Q: What surface does this 65-residue minibinder cover on its target, a DUF309 domain-containing protein from Alphaproteobacteria?

The target is: MHIAIRTRLLPDRALPRYAYLPGKFAHPIRDPAGHSFENGHDPEITSPSDDFVWGADLFNQGYYWEAHEAWELLWQQAGKATPERLFYKALILLAAAGVKLREGKPRPASRHYGRAAAHLRAVQERGGYETGLTLTVEELIKQIDQIPSVTPPRSCEPQVVFSFLVLPSGRL

The starting binder is: QTYPEVIARLQRAARRAPYATDLRGAFEILRFLWFQADLLDGTGEEVDEADRVYLEGFAILRRRQ

Predicted starting complex, target first:
Amino acid sequence: MHIAIRTRLLPDRALPRYAYLPGKFAHPIRDPAGHSFENGHDPEITSPSDDFVWGADLFNQGYYWEAHEAWELLWQQAGKATPERLFYKALILLAAAGVKLREGKPRPASRHYGRAAAHLRAVQERGGYETGLTLTVEELIKQIDQIPSVTPPRSCEPQVVFSFLVLPSGRL
Amino acid sequence: QTYPEVIARLQRAARRAPYATDLRGAFEILRFLWFQADLLDGTGEEVDEADRVYLEGFAILRRRQ
């Protein structure tokens, strides 16, 4: 799989010191050596709209755990049983699949991005959703369906494991 | 750790949420276990259960804050 160099969406915001992998790096929040320990885990996000773009920037740069973290509060704040909640869960599942691919675990990864696609199909069944991305729900499903089924390179070598970009509309 | 072990811990953390004396620590443990569950190879039903348990526990802690 060929992965192009990726432009930052928020170029003035520093990426974390490392893209977290369980067992390879200090836990970002719970470990005193973690890249976000001093910020602590604050359940009240001060800038939820910025978290959408920040999560996309993190995802595109291979910071999958961090993208999962950034998008979680959007998921929590979305109304129960809404297309919005299904959409954010799909993004979170896709980020979790990225962690698994970086760990060299393609079967668990495929179950995660398969569940992400299932959530997006449920969004379609509910009449669709304006994603705020350059990709529609349908186009995002197609990108997930194109993720190679063969064993990817070892997760420790490639930080970025998806060929597609998550691009907020009106950005870049 | 197995998925059932992590889910059981998540369920216990959620059940303790009304009585937690260290709310910040309780939030941190709840999110940590939820993310651990998200990384493990659970079934779709197990993932849905983890989400439900997490959201309920988080809401309780938030109301106590």

A: It covers a mostly helical face, where the target's Trp65, His68, Trp75 and Val99 lie among charged residues such as Glu69, Glu72, Lys89 and Arg111. The binder meets it with helices 2 and 3 and the loop between them. All structures and binding outcomes here are computed, not measured.

Q: Is W34T expected to increase affinity?

A: No, little change is expected. In binder helix 2, Trp34 rests against the target's His68, Glu72 and Trp75, whereas threonine only grazes Glu72. The contacts do not explain why that loss is tolerated. The start remains the working design.

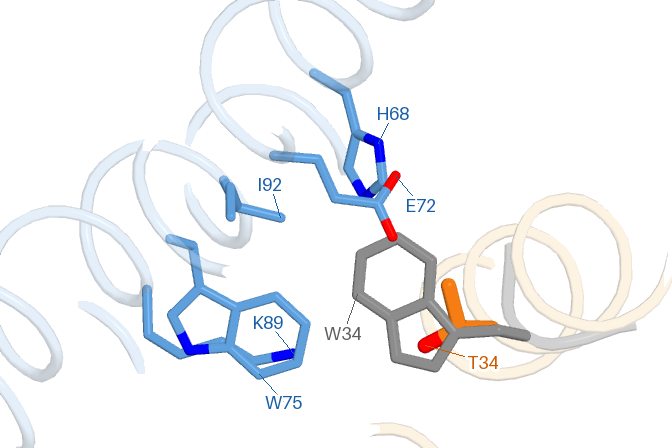
W34T beside target His68, Glu72 and Trp75, with the old side chain gray, the new one orange and target residues blue. In every panel, a dashed line is a polar contact in that particular model; some don't hold up in repeat predictions, and the text doesn't count them.

Q: Is Y54L/F58V bad news for binding?

A: No, good news: predicted binding rises. In binder helix 3, Leu54 keeps the tyrosine's contact with target Trp75 but gives up its hydrogen bonds to Glu72 and Gln76. Val58 hardly reaches target Gln76, where phenylalanine packed. Binder Val47, Asp51 and Leu55 gain contacts, so the smaller side chains may let the helix settle better, though neither can be credited alone. Both mutations enter the working design.

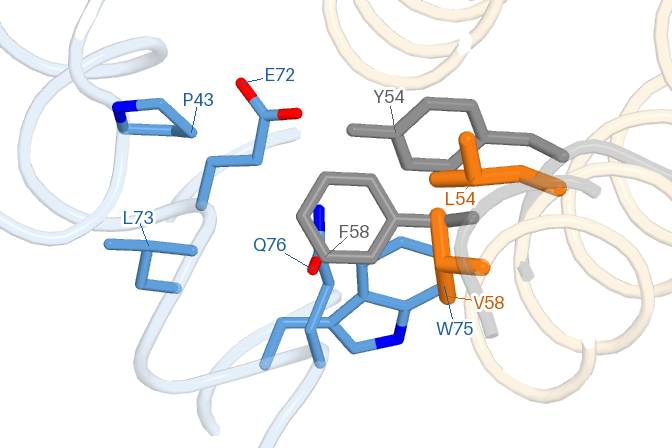
Y54L/F58V with target Glu72, Trp75 and Gln76.

Q: True or false: D41S changes binding very little.

A: False; modelled binding deteriorates. Asp41, in the binder's loop, touches target Pro108 and forms a salt bridge with Arg111. Serine lacks the charge for that bridge, which may matter here, but the variant cannot be placed reliably.

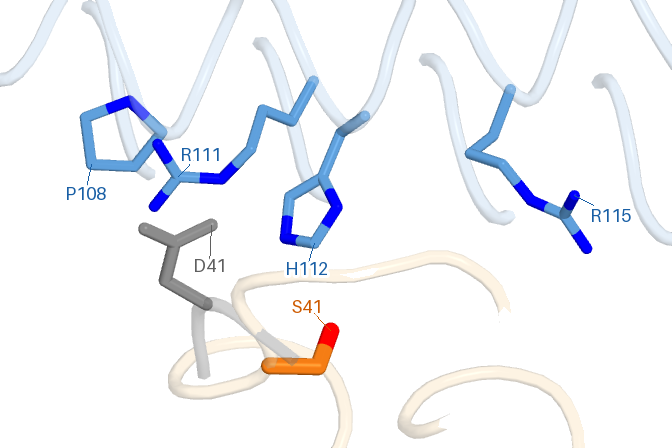
D41S with target Pro108, Arg111 and His112.

Q: How would you characterise D51W?

A: Very unfavourable: predicted binding falls steeply. Asp51 in binder helix 3 lies against target Trp75 and pairs with Lys89. Tryptophan removes the charge and adds considerable bulk. Either could be responsible, since its position is uncertain.

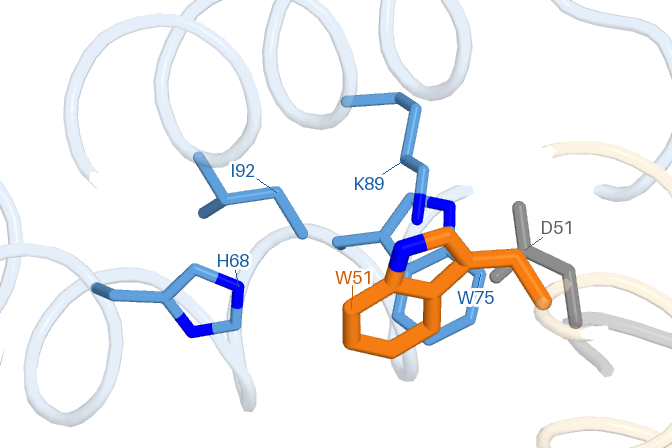
D51W, laid onto the earlier design's pose, with target Trp75 and Lys89.

Q: Should T43Y raise affinity?

A: No, a decrease is expected. Thr43 in the binder's loop only brushes target Arg115, and the tyrosine has no dependable placement, so the contacts leave this loss unexplained.

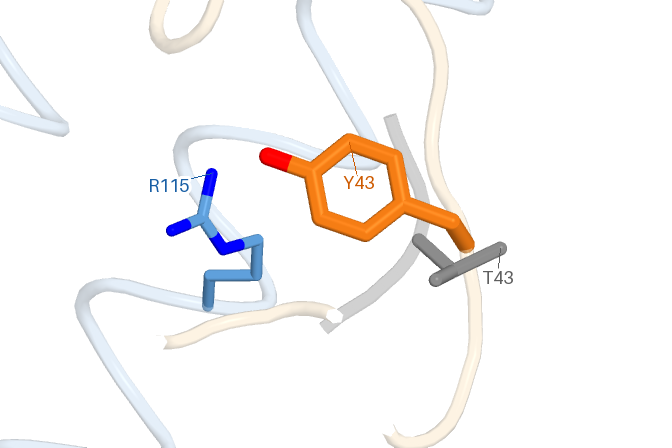
T43Y with target Arg115.

Q: Does R24L/V58Q hurt binding?

A: Yes, predicted binding suffers badly. Binder Arg24, in helix 2, just reaches target His41, and Val58 just reaches target Gln76. Such light contacts hardly account for so large a drop. The new arrangement is unresolved, and the two mutations cannot be separated.

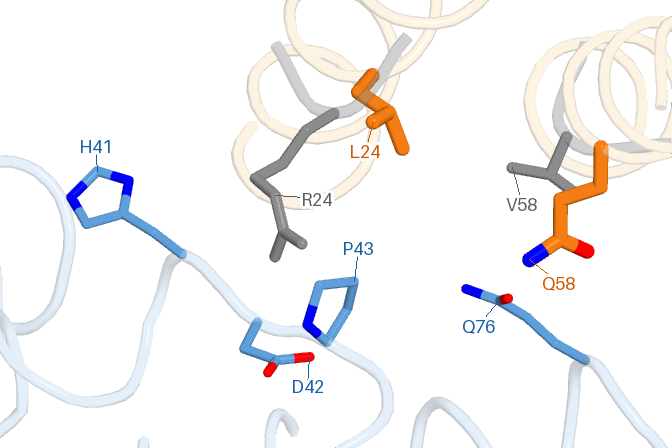
R24L/V58Q, laid onto the earlier design's pose, with target His41 and Gln76.

Q: True or false: R31S leaves binding much as it is.

A: False; computed binding weakens. Arg31 in binder helix 2 forms salt bridges with target Glu69 and Glu72. Short, neutral serine cannot replace them, a plausible cause even though the variant's geometry is unclear.

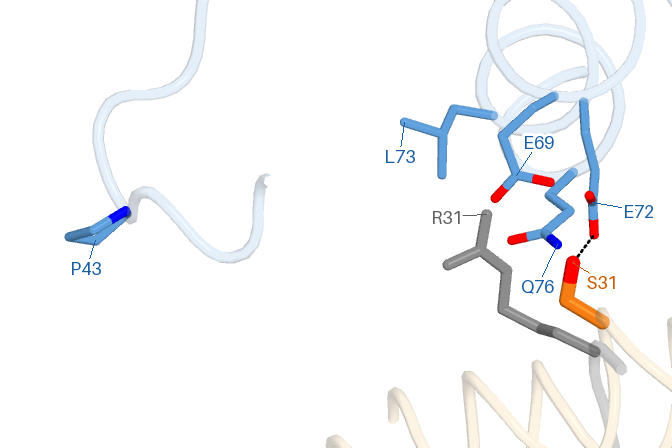
R31S with target Glu69 and Glu72.

Q: What is the effect of D41A?

A: Unfavourable: predicted binding suffers. Like serine, alanine cannot keep the binder loop's charge pairing with target Arg111, and again no trustworthy arrangement emerges. The pairing appears useful in this working design.

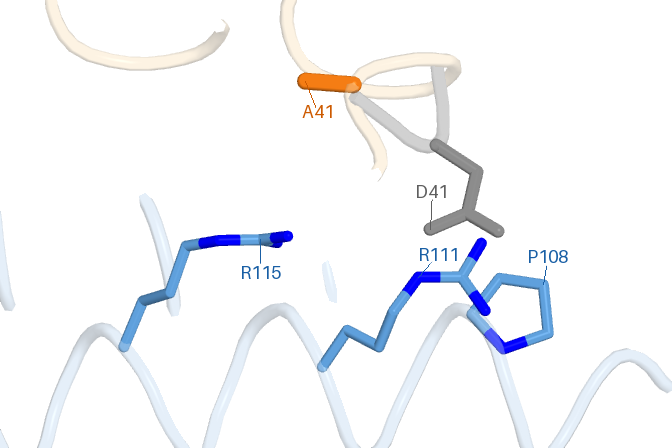
D41A with target Pro108 and Arg111.

Q: Is D38L/D51M expected to strengthen binding?

A: No, it is expected to weaken it. Asp38 in binder helix 2 hydrogen-bonds to target His68, and both aspartates form salt bridges with target Lys89. Replacing both may leave that lysine without a partner, but the modelled complex is uncertain and neither mutation can be blamed alone.

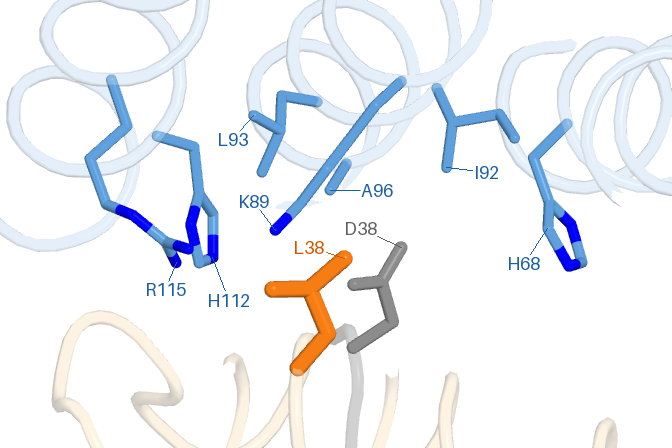
D38L with target His68, Lys89 and Ile92.

Q: Is W34L bad news?

A: Yes, predicted binding drops. Binder Trp34 now spans target His68, Glu72, Trp75 and Ile92, while leucine has no reliable placement. Lost bulk alone is a poor explanation, because the smaller threonine is tolerated in the starting binder. The changed helix 3 may make this position matter more.

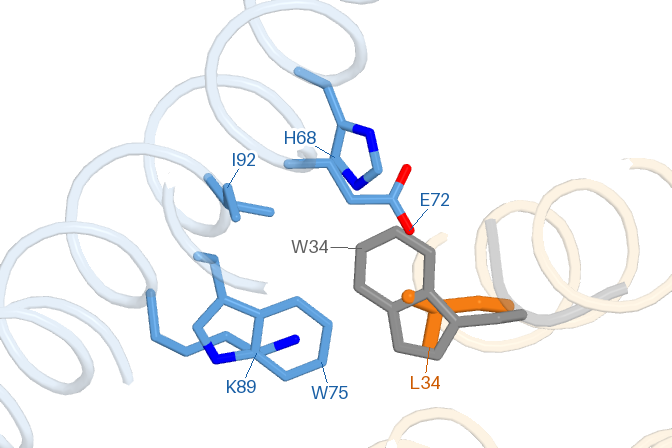
W34L with target His68, Glu72, Trp75 and Ile92.

Q: True or false: L40A/D41T makes little difference.

A: False; modelled binding declines. Leu40, at the end of binder helix 2, only skims target His112, while Asp41 pairs with target Arg111. Losing that pair would fit the serine and alanine results, although the new contacts are unknown and L40A may contribute.

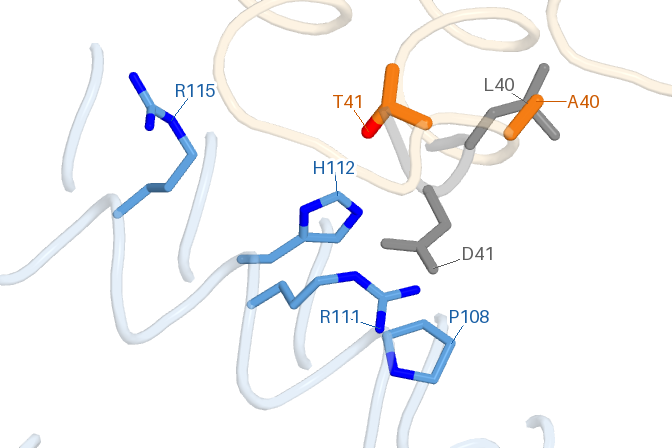
L40A/D41T with target Pro108, Arg111 and His112.

Q: How would you describe the effect of D38I?

A: Highly favourable: predicted binding improves greatly. The binder gives up Asp38's hydrogen bond to target His68 and its salt bridge with Lys89, and Ile38 makes a backbone hydrogen bond to target His112. Binder Phe32 gains packing against target Trp65, and Phe35 against target Ala96. Binder Arg31 trades its salt bridge with target Glu69 for a hydrogen bond to that residue's backbone.

A branched, nonpolar side chain may seat helix 2 better on this partly hydrophobic surface. Unlike D38L/D51M, this design also retains Asp51 as a partner for target Lys89. D38I joins the working design.

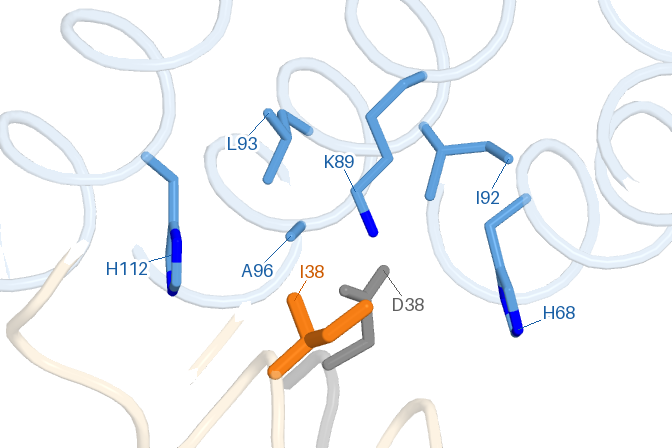
D38I with target His68, Lys89, Ile92, Ala96 and His112.

Q: Should I38V increase affinity?

A: No real change is expected. Valine keeps the backbone hydrogen bond to target His112, though binder Val47 loses its contact with target Arg115. Valine and isoleucine are both nonpolar and branch next to the backbone, which may make them interchangeable here. Ile38 stays.

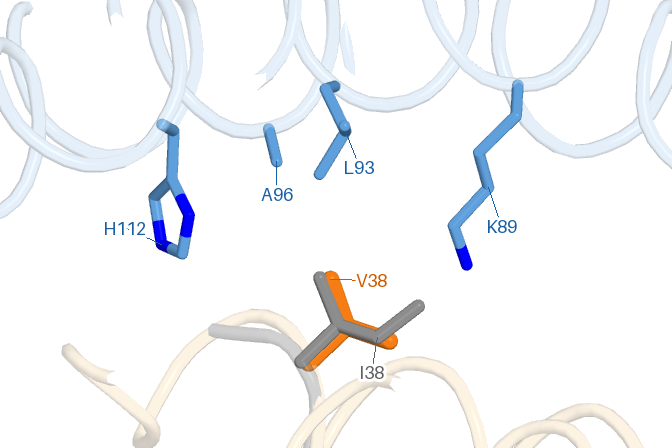
I38V with target Leu93, Ala96 and His112.

Q: Does R24T/I29M spell trouble for binding?

A: No, the prediction is neutral. In binder helix 2, Thr24 loses the arginine's faint contact with target Gly40, while Met29 packs against target Arg30, which isoleucine only grazed. These changes along the target's loops may be minor or may cancel out. Neither is kept.

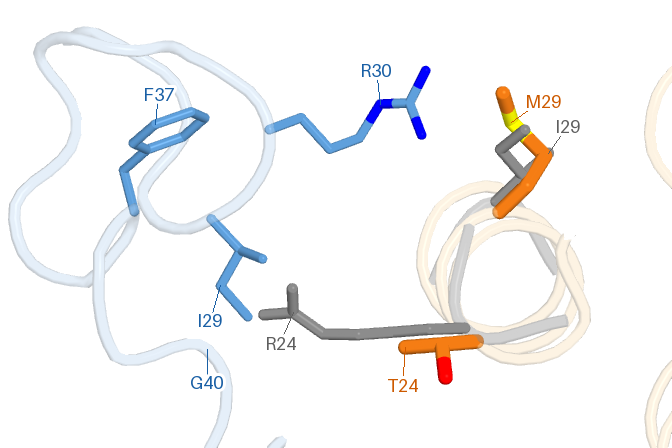
R24T/I29M with target Arg30 and Gly40.

Q: True or false: D41S, made in the current working design, changes binding very little.

A: False; predicted binding improves greatly. With Ile38 present, binder Asp41 no longer has its salt bridge and only brushes target Arg111 and His112. Serine touches them just as lightly, but binder Leu39 gains a backbone hydrogen bond to target His112.

The mutation that hurt earlier may now have no charge pair to lose, while letting the neighbouring backbone fit better. D41S is carried forward.

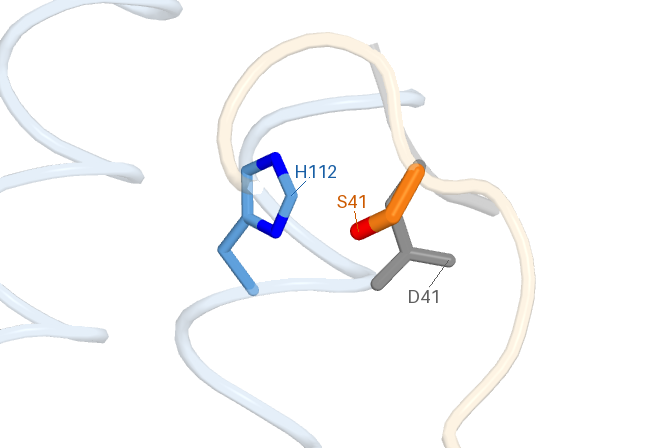
D41S with target His112.

Q: How does F35I affect binding?

A: Very unfavourably: computed binding falls sharply. Phe35 in binder helix 2 contacts target Trp65, His68, Ile92 and Ala96. Isoleucine keeps the first two and picks up Glu69, but loses Ile92 and Ala96. Being hydrophobic seems insufficient without the ring's reach.

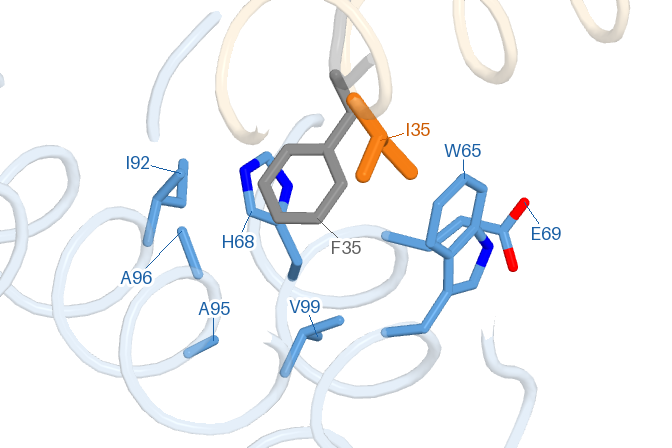
F35I with target Trp65, His68, Ile92 and Ala96.

Q: Is F35I/R62N expected to raise affinity?

A: No, a large decrease is expected. Binder Ile35 again misses target Ile92 and Ala96, and in helix 3, Asn62 loses the arginine's hydrogen bond to target Gln76. Since F35I alone causes a large predicted loss, the cost of R62N is unclear.

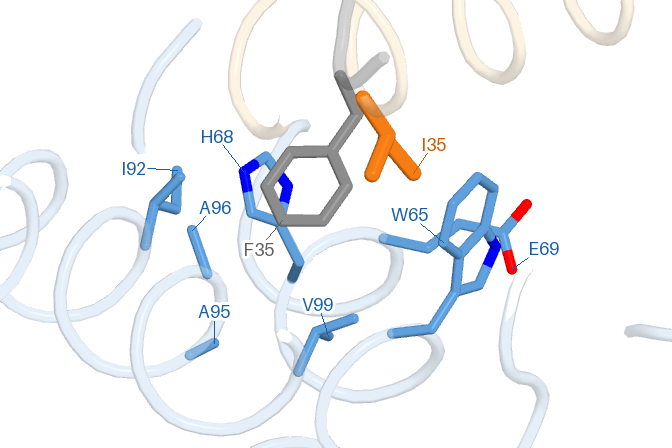
F35I with target Trp65, Glu69, Ile92 and Ala96.

Q: Is W34Y/G44P bad news for binding?

A: No, the predicted effect is neutral. Binder Tyr34 keeps the tryptophan's packing with target Glu72 and Trp75, loses His68 and Ile92, and hydrogen-bonds to Lys89, perhaps an even trade. Binder Pro44, like the glycine, scarcely meets target Arg115. The working design is unchanged.

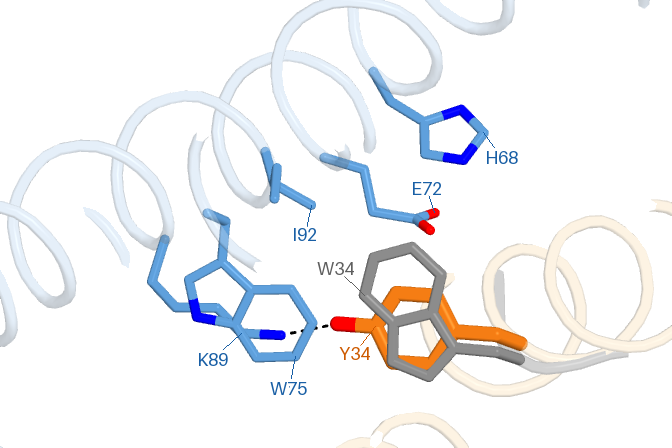
W34Y with target Glu72, Trp75 and Lys89.

Q: True or false: G44P alone changes binding very little.

A: True, according to the prediction. Position 44 begins binder helix 3, where proline's rigid ring is generally easy to accommodate. Contact with target Arg115 stays slight, and binder Leu39 loses its backbone hydrogen bond to target Lys100 without evident cost. Gly44 stays.

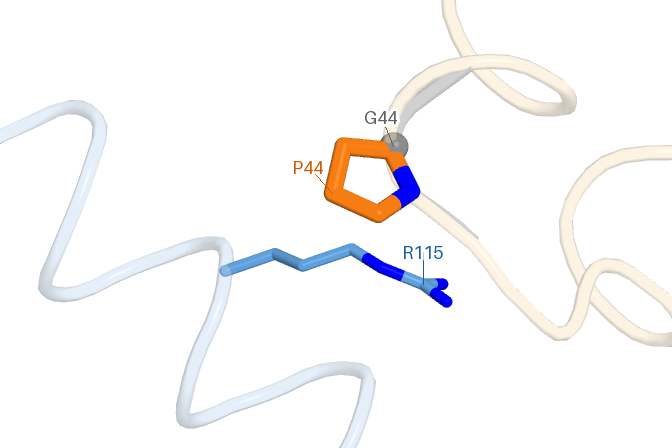
G44P with target Arg115.

Q: Which design comes out best overall?

A: The one carrying D38I/D41S/Y54L/F58V. It is predicted to bind far better than the start, and its interface is modelled with confidence.

Its sequence is: QTYPEVIARLQRAARRAPYATDLRGAFEILRFLWFQAILLSGTGEEVDEADRVLLEGVAILRRRQ

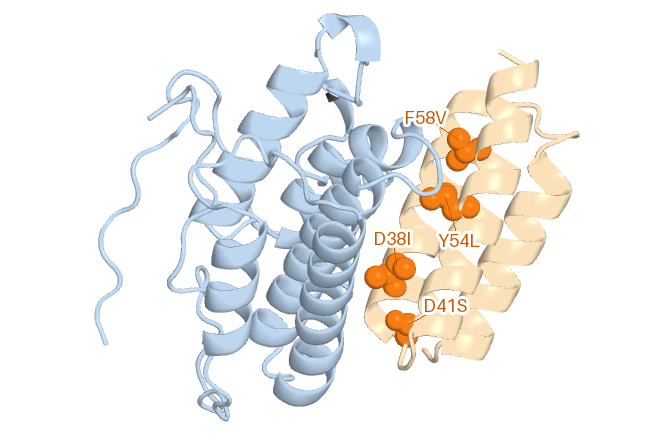
The final complex, with the target pale blue, the binder pale orange and the side chains that differ from the start as orange spheres.

Q: What does this target want from a binder?

A: The predictions favour a nonpolar face on binder helix 2. Phe35 reaches from target Trp65 and His68 to Ile92 and Ala96, flanked by binder Phe32 and Leu39, whose roles rest on contacts alone. Position 38 suits isoleucine or valine. Position 34 accepts tryptophan or tyrosine, while smaller residues give mixed results.

Around that face, they favour keeping binder Arg31 opposite target Glu72, and binder Asp51 opposite target Lys89. In helix 3, leucine at 54 with valine at 58 does better than the aromatic pair. Loop position 41 depends on its surroundings: aspartate is preferred while it pairs with target Arg111, and serine once Ile38 is present and that pairing is gone.

The predictions argue against isoleucine at 35, serine at 31, tyrosine at 43 and tryptophan at 51, and against the combinations R24L/V58Q and D38L/D51M.